Designing a minibinder against a phosphotransferase IIA component

The target is the phosphotransferase system mannitol/fructose-specific IIA component (Ntr-type) from Spirochaetaceae.

Target sequence: MIFTELDESLVRPGMTAENKDDVVDQMLQMLAATGKVGDVAAAREALIANEQRTATGMQHGIAIPHAKTEAVDELLACVAVTTKPIDCSAVDGKPSRIFIMTLSPPDRVGPHIRFLSEIGRILKSRKVRDRVLKAATPAELLQALGGKPA

Starting binder sequence: SKEEKKKEMKKIRRKLERAKRNNDLEKLEEVFHLIFNFDVDDDEEFDEFMEMFDEIIEFLDSR

The two are predicted to dock like this:
């Protein structure tokens, strides 16, 4: 999967969540709904393990929960925006509302890095982040990220 | 400080160049995180990091 292949089923504005684990569980369900995640429990364990090794809370209210796992045959990615800020122990000390999840096969990490580099380029713009935070529908969120217009 | 940030940007640039030379994808992922988490203060820093993201994308597309 490449960044331009995000569609409305892979972006979710207005996610209600209690904490980071709740966000991760809901985002994993979004990916599982594609039918492309084989062992969902294994994918969840990989996400938890990676969180313990590598902080996923970034600056500017962004978090990138991710894992390398045999549960997928290709990069899978989704985006969520939460209704309230979630503590993700981010590098700038601020809570997160914009979440990007990726799952990638352990032996094919190139697409994962490419996807993150594209989203990083886009989300470094404050104007884009503001539009992402204001999106009310999946179509609006996708459009803010530079995906297919509604 | 501005001088400290300039030195850190040069370190990140050097890491990017090494990762590309060695085709080291694990190091390339590390560079992405360094770029993404850098506290950008001005247009020159922003442009430099946009260039580095583009270089990562181009490198991966050429392979």
């Amino acid at each position: 999967m490449i960044f331009t292949e995000l569609d409305e089923s892979l972006v979710r504005p207005g996610m209600t969540a209690e904490n980071k684990d709740d966000v991760v569980d809901q985002m994993l369900q979004m990916l599982a709904a594609t039918g492309k995640v084989g062992d969902v429990a294994a994918a969840r364990e990989a996400l938890i393990a990676n969180e313990q090794r590598t902080a996923t809370g970034m600056q500017h209210g962004i978090a990138i929960p991710h894992a390398k796992t045999e549960a997928v045959d290709e990069l899978l990615a989704c985006v969520a925006v939460t209704t309230k800020p979630i503590d993700c122990s981010a590098v700038d000390g601020k809570p997160s509302r914009i979440f990007i999840m990726t799952l990638s096969p352990p032996d094919r990490v190139g697409p994962h890095i490419r996807f993150l580099s594209e989203i990083g380029r886009i989300l470094k713009s404050r104007k884009v982040r503001d539009r992402v935070l204001k999106a009310a529908t999946p179509a609006e969120l996708l459009q803010a990220l530079g995906g297919k217009p509604a | 400080s501005k001088e400290e940030k300039k030195k850190e940007m040069k370190k990140i640039r050097r890491k990017l160049e090494r990762a590309k030379r060695n085709n080291d994808l694990e190091k390339l992922e590390e560079v992405f995180h360094l770029i993404f988490n850098f506290d950008v203060d001005d247009d020159e820093e922003f442009d430099e990091f946009m260039e580095m993201f583009d270089e990562i994308i181009e490198f991966l597309d050429s392979r």

Nothing here was measured: both the structures and the effects on binding are computed predictions.

1. Phe53→Gln replaces a ring on binder helix 3 that lies against the target's Ser117, Gly120, Arg121 and Lys124. Carrying it, the binder is predicted to be greatly impaired relative to the starting design, which remains the incumbent. Glutamine only grazes target Ser117, Gly120 and Arg121. A helical glycine leaves a shallow hollow, which a flat ring probably covers better than a flexible amide.

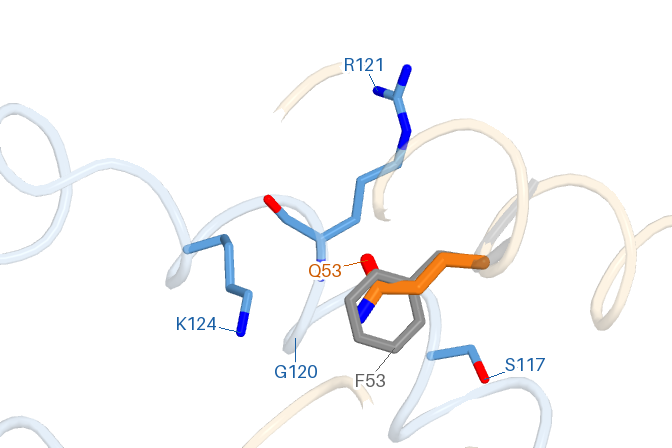
Phe53→Gln, with the old side chain in gray, the new one in orange, and target Ser117, Gly120, Arg121 and Lys124 in blue. The close-ups each come from a single predicted structure, whose polar contacts are dashed; some don't hold up in repeat predictions, and the text doesn't count them.

2. Phe32→Leu shrinks a helix 2 side chain that touches target Ile64, Leu116 and Ser117. This variant is predicted to bind about as well as the incumbent and is not kept. Leucine meets target Ile113 and Ser117, while binder Phe36 picks up target Leu116, so repacking may offset the missing ring.

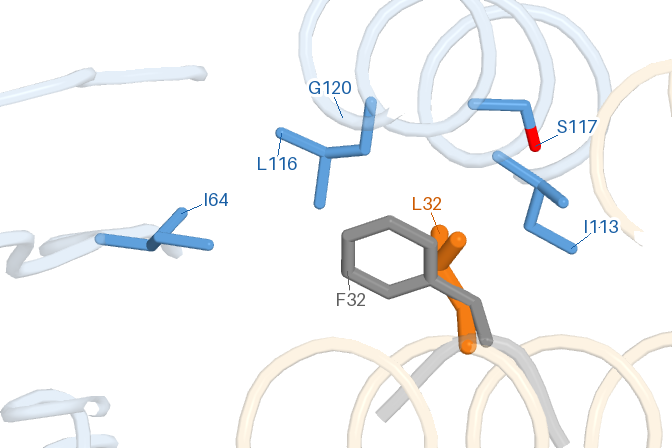
Phe32→Leu among target Ile64, Ile113, Leu116, Ser117 and Gly120.

3. Glu29→Gln neutralizes a helix 2 residue that forms a salt bridge to target Lys68, hydrogen-bonds to His112 and touches Ile113. With this edit, the modelled binding weakens. Glutamine holds only the Ile113 contact. Since the side chains are nearly the same shape, the carboxylate is probably what matters.

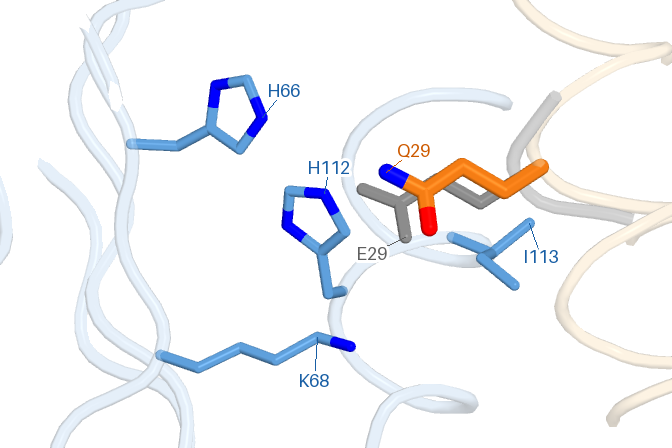
Glu29→Gln near target His66, Lys68, His112 and Ile113.

4. Glu29→Pro changes the same partner of target Lys68, His112 and Ile113. The interface is expected to become much weaker. Proline rests against target Val109 and Ile113 without the polar links, and binder Leu25 loses Val109. Besides removing the charge, proline probably distorts the helix.

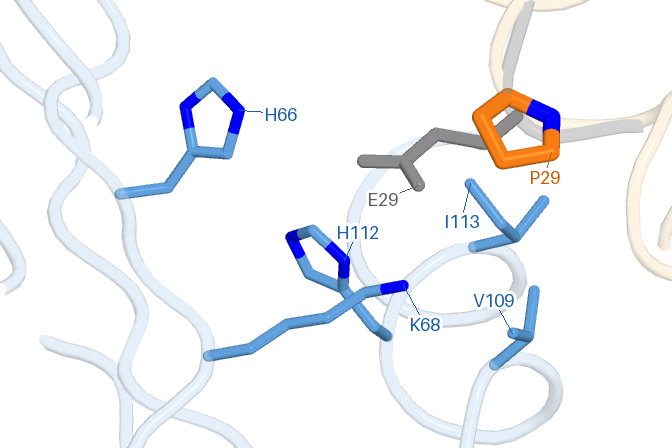
Glu29→Pro near target Lys68, Val109, His112 and Ile113.

5. Ile57→His alters a helix 3 residue nestled among target Arg114, Ser117 and Glu118. In brief, I'd call the prediction much worse. Histidine hydrogen-bonds to the Glu118 backbone but leaves Arg114, against which binder Asp61 also stops packing. The new bond apparently cannot replace a snug aliphatic fit.

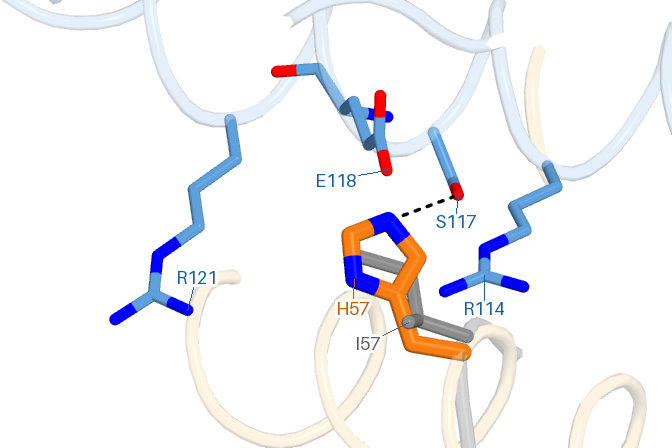
Ile57→His beside target Arg114, Ser117, Glu118 and Arg121.

6. Asn37→His falls at the end of helix 2, where asparagine touches target Met58 and Val91 and hydrogen-bonds with Gln59. Per the model, it probably lowers affinity. Histidine bonds to the backbone of target Ala55 instead, and the old contacts disappear. The ring may be too bulky to sit where the amide does.

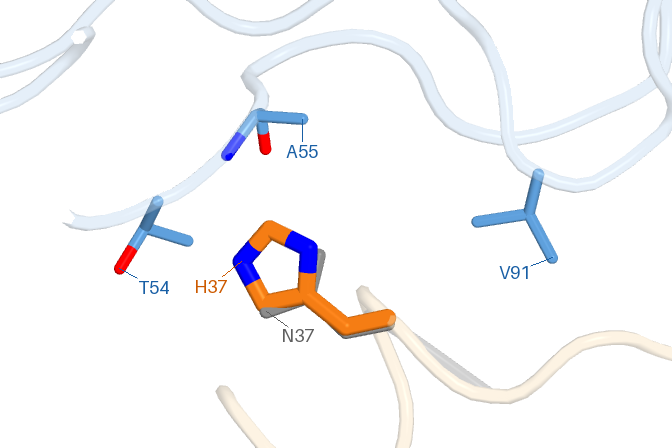
Asn37→His near target Thr54, Ala55 and Val91, with the old binder overlaid on the new pose.

7. Phe36→Leu removes a helix 2 ring that contacts target Met58, Ile62, Ile64 and Gly120, at a residue whose backbone bonds to Gln59. With leucine here, the binder's predicted binding is impaired. Only the Met58 contact survives, and binder Phe32 loses target Ile64 and Ser117. Leucine seems too small to span this hydrophobic patch.

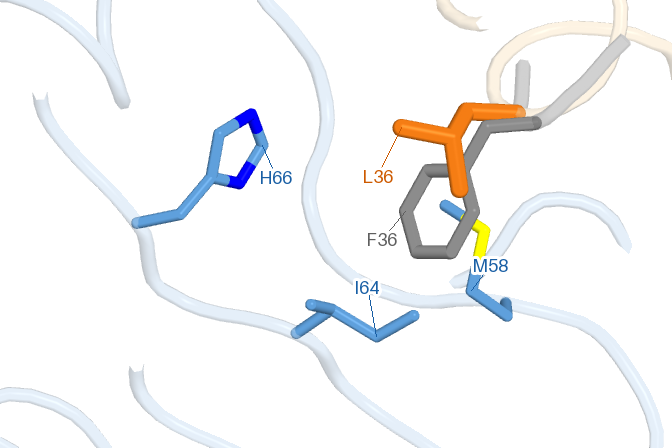
Phe36→Leu near target Met58, Ile64 and His66, with the old binder overlaid on the new pose.

8. Phe32→Trp enlarges the ring facing target Ile64, Leu116 and Ser117. Versus the incumbent, this variant is predicted to be much the stronger binder, and it becomes the new incumbent. Tryptophan retains those contacts and adds a hydrogen bond to the Leu116 backbone. Nearby, the backbone of binder Phe36 switches from target Gln59 to Lys124, which binder Phe49 now also touches. The indole probably helps by combining a broad nonpolar face with an NH donor.

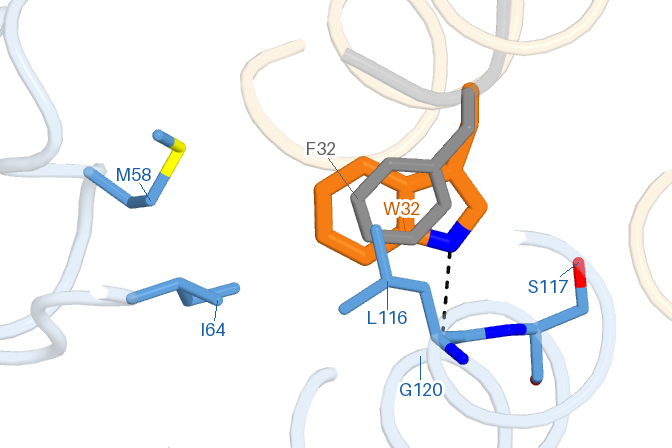
Phe32→Trp among target Met58, Ile64, Leu116, Ser117 and Gly120.

9. Asp61→Leu, made on the Trp32 design, replaces an acid late in helix 3 that pairs with target Arg114. When it is applied, the predicted grip on the target weakens. Leucine touches target Gly110 and Arg114, but the salt bridge is gone, as are backbone bonds from binder Ile35 and Phe36 to target Lys124. Charge pairing seems worth more here than nonpolar surface.

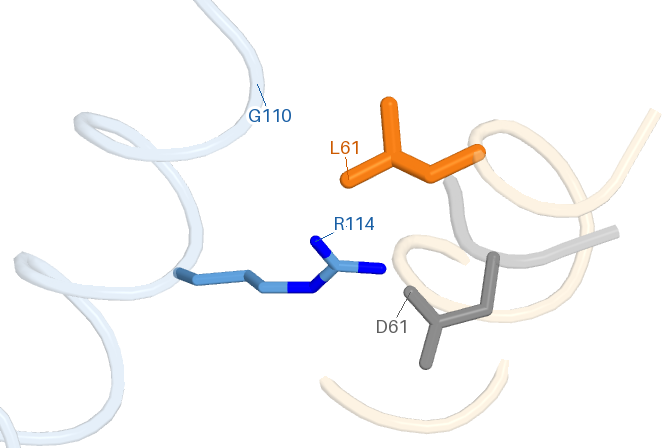
Asp61→Leu beside target Gly110 and Arg114, with the old binder overlaid on the new pose.

10. Trp32→Ser takes away the indole that meets target Ile64, Leu116 and Ser117. Under this edit, the computed interface becomes far weaker. Serine touches only Leu116, without the hydrogen bond. Binder Phe36 gains contact with target Ile64 and Leu116, but presumably cannot fill the vacated space.

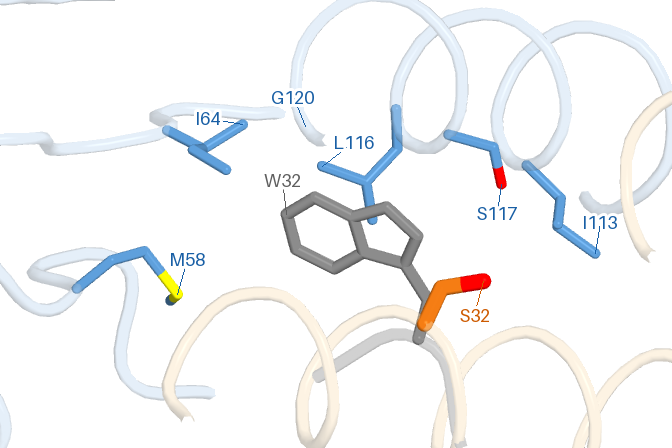
Trp32→Ser among target Met58, Ile64, Leu116 and Ser117.

11. Ile35→Pro changes a helix 2 residue whose link to the target is a backbone hydrogen bond with Lys124. My short summary of the prediction is much worse. That bond persists, yet binder Trp32 loses its bond to target Leu116, and binder Phe36 its bond to Lys124. Proline lacks the backbone NH a helix relies on, and probably shifts these neighbors.

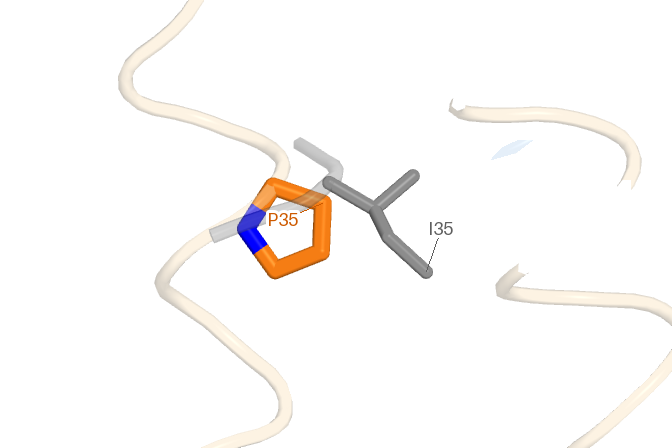
Ile35→Pro, with no target residue near enough to be drawn.

12. Phe53→His puts a smaller, polar ring at the position covering target Ser117, Gly120, Arg121 and Lys124. According to the model, affinity falls sharply. Histidine keeps all but Lys124, which also loses its contacts with binder Ile35 and Met50. A ring alone appears insufficient, and its size and hydrophobicity probably count too.

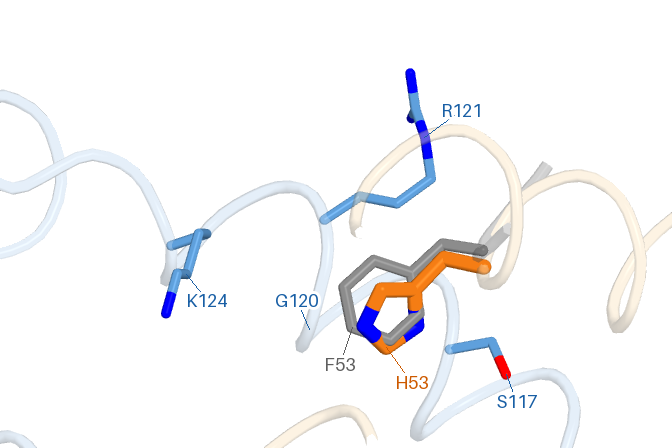
Phe53→His against target Ser117, Gly120, Arg121 and Lys124.

13. Ile57→Glu introduces a charge where isoleucine meets target Arg114, Ser117 and Glu118. Carrying it, the binder is severely impaired in predicted binding. Glutamate stays on Ser117 and forms a salt bridge to target Arg121, but binder Trp32, Phe53 and Ile56 all lose Ser117. As with histidine here, a polar bond seems to come at the cost of close packing.

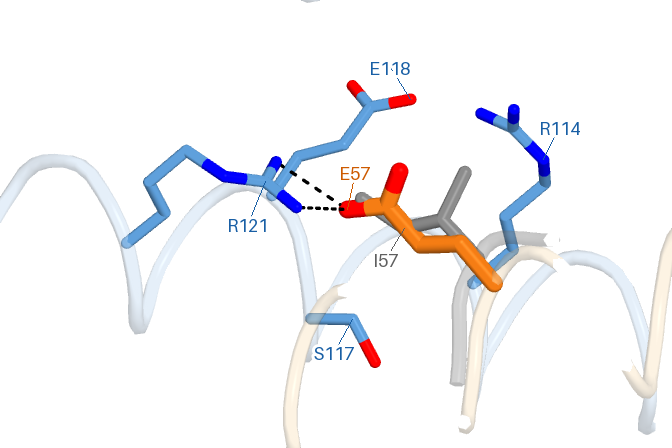
Ile57→Glu beside target Arg114, Ser117, Glu118 and Arg121.

14. Phe46→His swaps a helix 3 ring that, in the incumbent, touches target Lys124 and Ser125. The variant is predicted to be about an equally good binder, and the incumbent stays. Histidine holds Lys124 and releases Ser125, suggesting that this edge of the interface tolerates a polar ring.

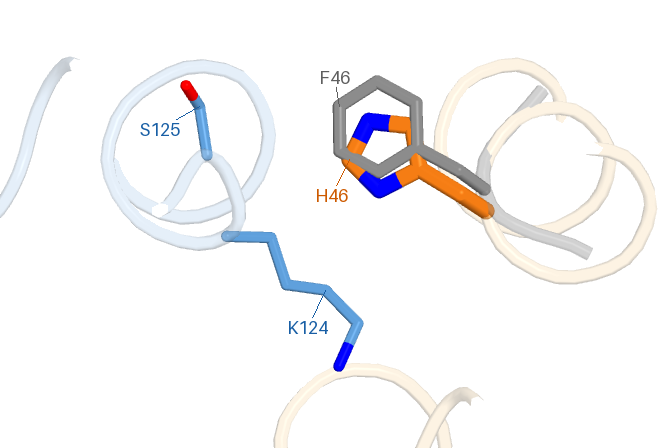
Phe46→His beside target Lys124 and Ser125.

15. Asn37→Ser shortens the residue that hydrogen-bonds with target Gln59 and touches Val91. With it applied, contact with the target is expected to weaken. Serine leans on Gln59 but makes no hydrogen bond and misses Val91. Taken with the histidine result, this suggests that the target loop suits asparagine's particular reach and geometry.

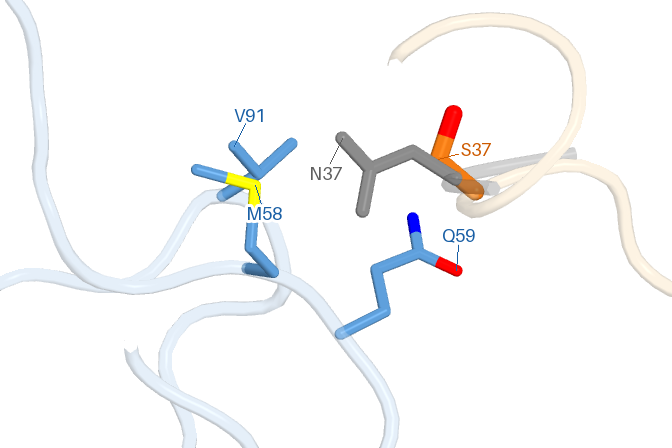
Asn37→Ser near target Met58, Gln59 and Val91.

16. Leu28→Ile moves the branch point of a helix 2 side chain resting on target Ile113. The modelled interface becomes weaker. The new side chain only brushes Ile113, probably because branching nearer the backbone puts less bulk within reach.

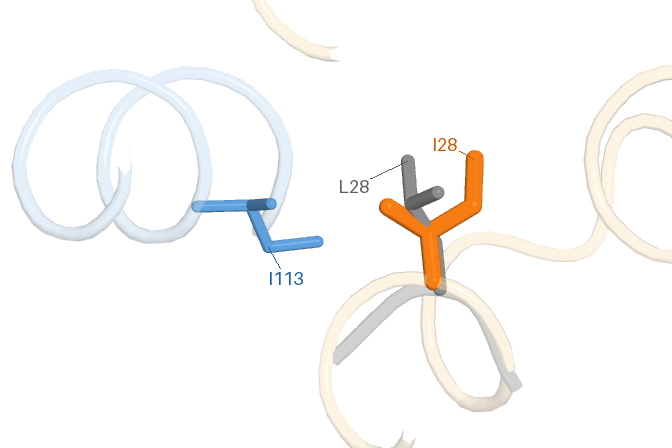
Leu28→Ile beside target Ile113.

17. Phe53→Tyr adds a hydroxyl to the ring over target Ser117, Gly120, Arg121 and Lys124. In a word, the prediction is worse. Tyrosine keeps all but Lys124, and binder Phe46, Met50 and Ile56 also shed contacts. Accommodating the hydroxyl may displace helix 3, while the retained benzene ring could explain why this costs less than glutamine or histidine.

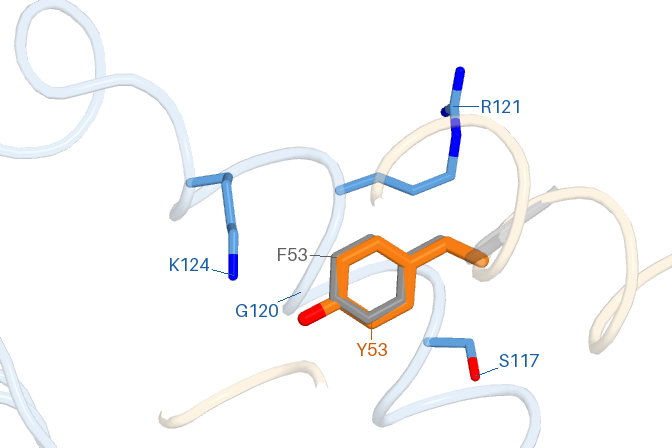
Phe53→Tyr against target Ser117, Gly120, Arg121 and Lys124.

18. Phe49→Glu puts an acid in place of a helix 3 ring that touches target Lys124. Per the model, it probably boosts affinity, and this design becomes the incumbent. Glutamate forms a salt bridge with the lysine, which gains contact with binder Phe36 while losing its bond to binder Ile35. Pairing with the lysine's charge is likely more useful here than lying alongside it.

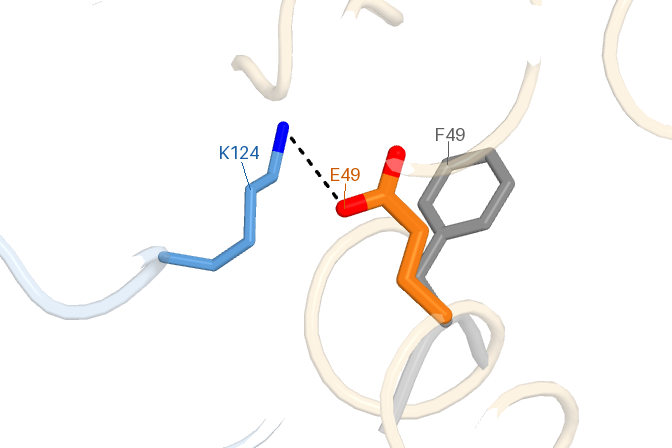
Phe49→Glu beside target Lys124.

The best design overall carries Phe32→Trp and Phe49→Glu. It is predicted to bind far better than the starting binder, and its interface is modelled with confidence.

Final binder sequence: SKEEKKKEMKKIRRKLERAKRNNDLEKLEEVWHLIFNFDVDDDEEFDEEMEMFDEIIEFLDSR

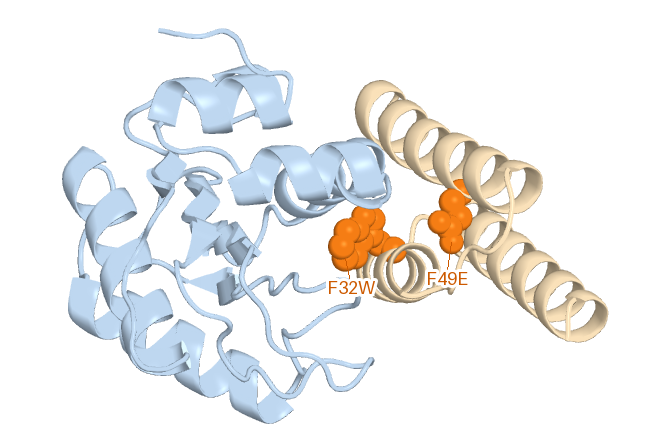
The whole final complex, with the target pale blue, the binder pale orange, and the changed side chains, Trp32 and Glu49, as orange spheres.

Against this target, the predictions favor a closely fitted hydrophobic center. On binder helix 2, that means tryptophan at 32, covering target Ile64 and bonding to the Leu116 backbone, phenylalanine at 36 against target Met58 and Ile62, and leucine at 28 reaching target Ile113. On helix 3, it means phenylalanine at 53 over target Gly120 and isoleucine at 57 beside target Ser117.

Around that center, they favor acids facing the target's basic residues, with binder Glu49 paired to Lys124 and binder Asp61 to Arg114. Binder Glu29 is preferred too, although in the final model it keeps its bond to target His112 without the Lys68 salt bridge. Asparagine at binder position 37 suits the target's Gln59 loop, while binder position 46 accepts either phenylalanine or histidine.

The predictions argue against proline in helix 2, a very small residue at binder position 32, trimming the ring at 36, and polar substitutions at 53 or 57, even where these offer a new hydrogen bond or salt bridge.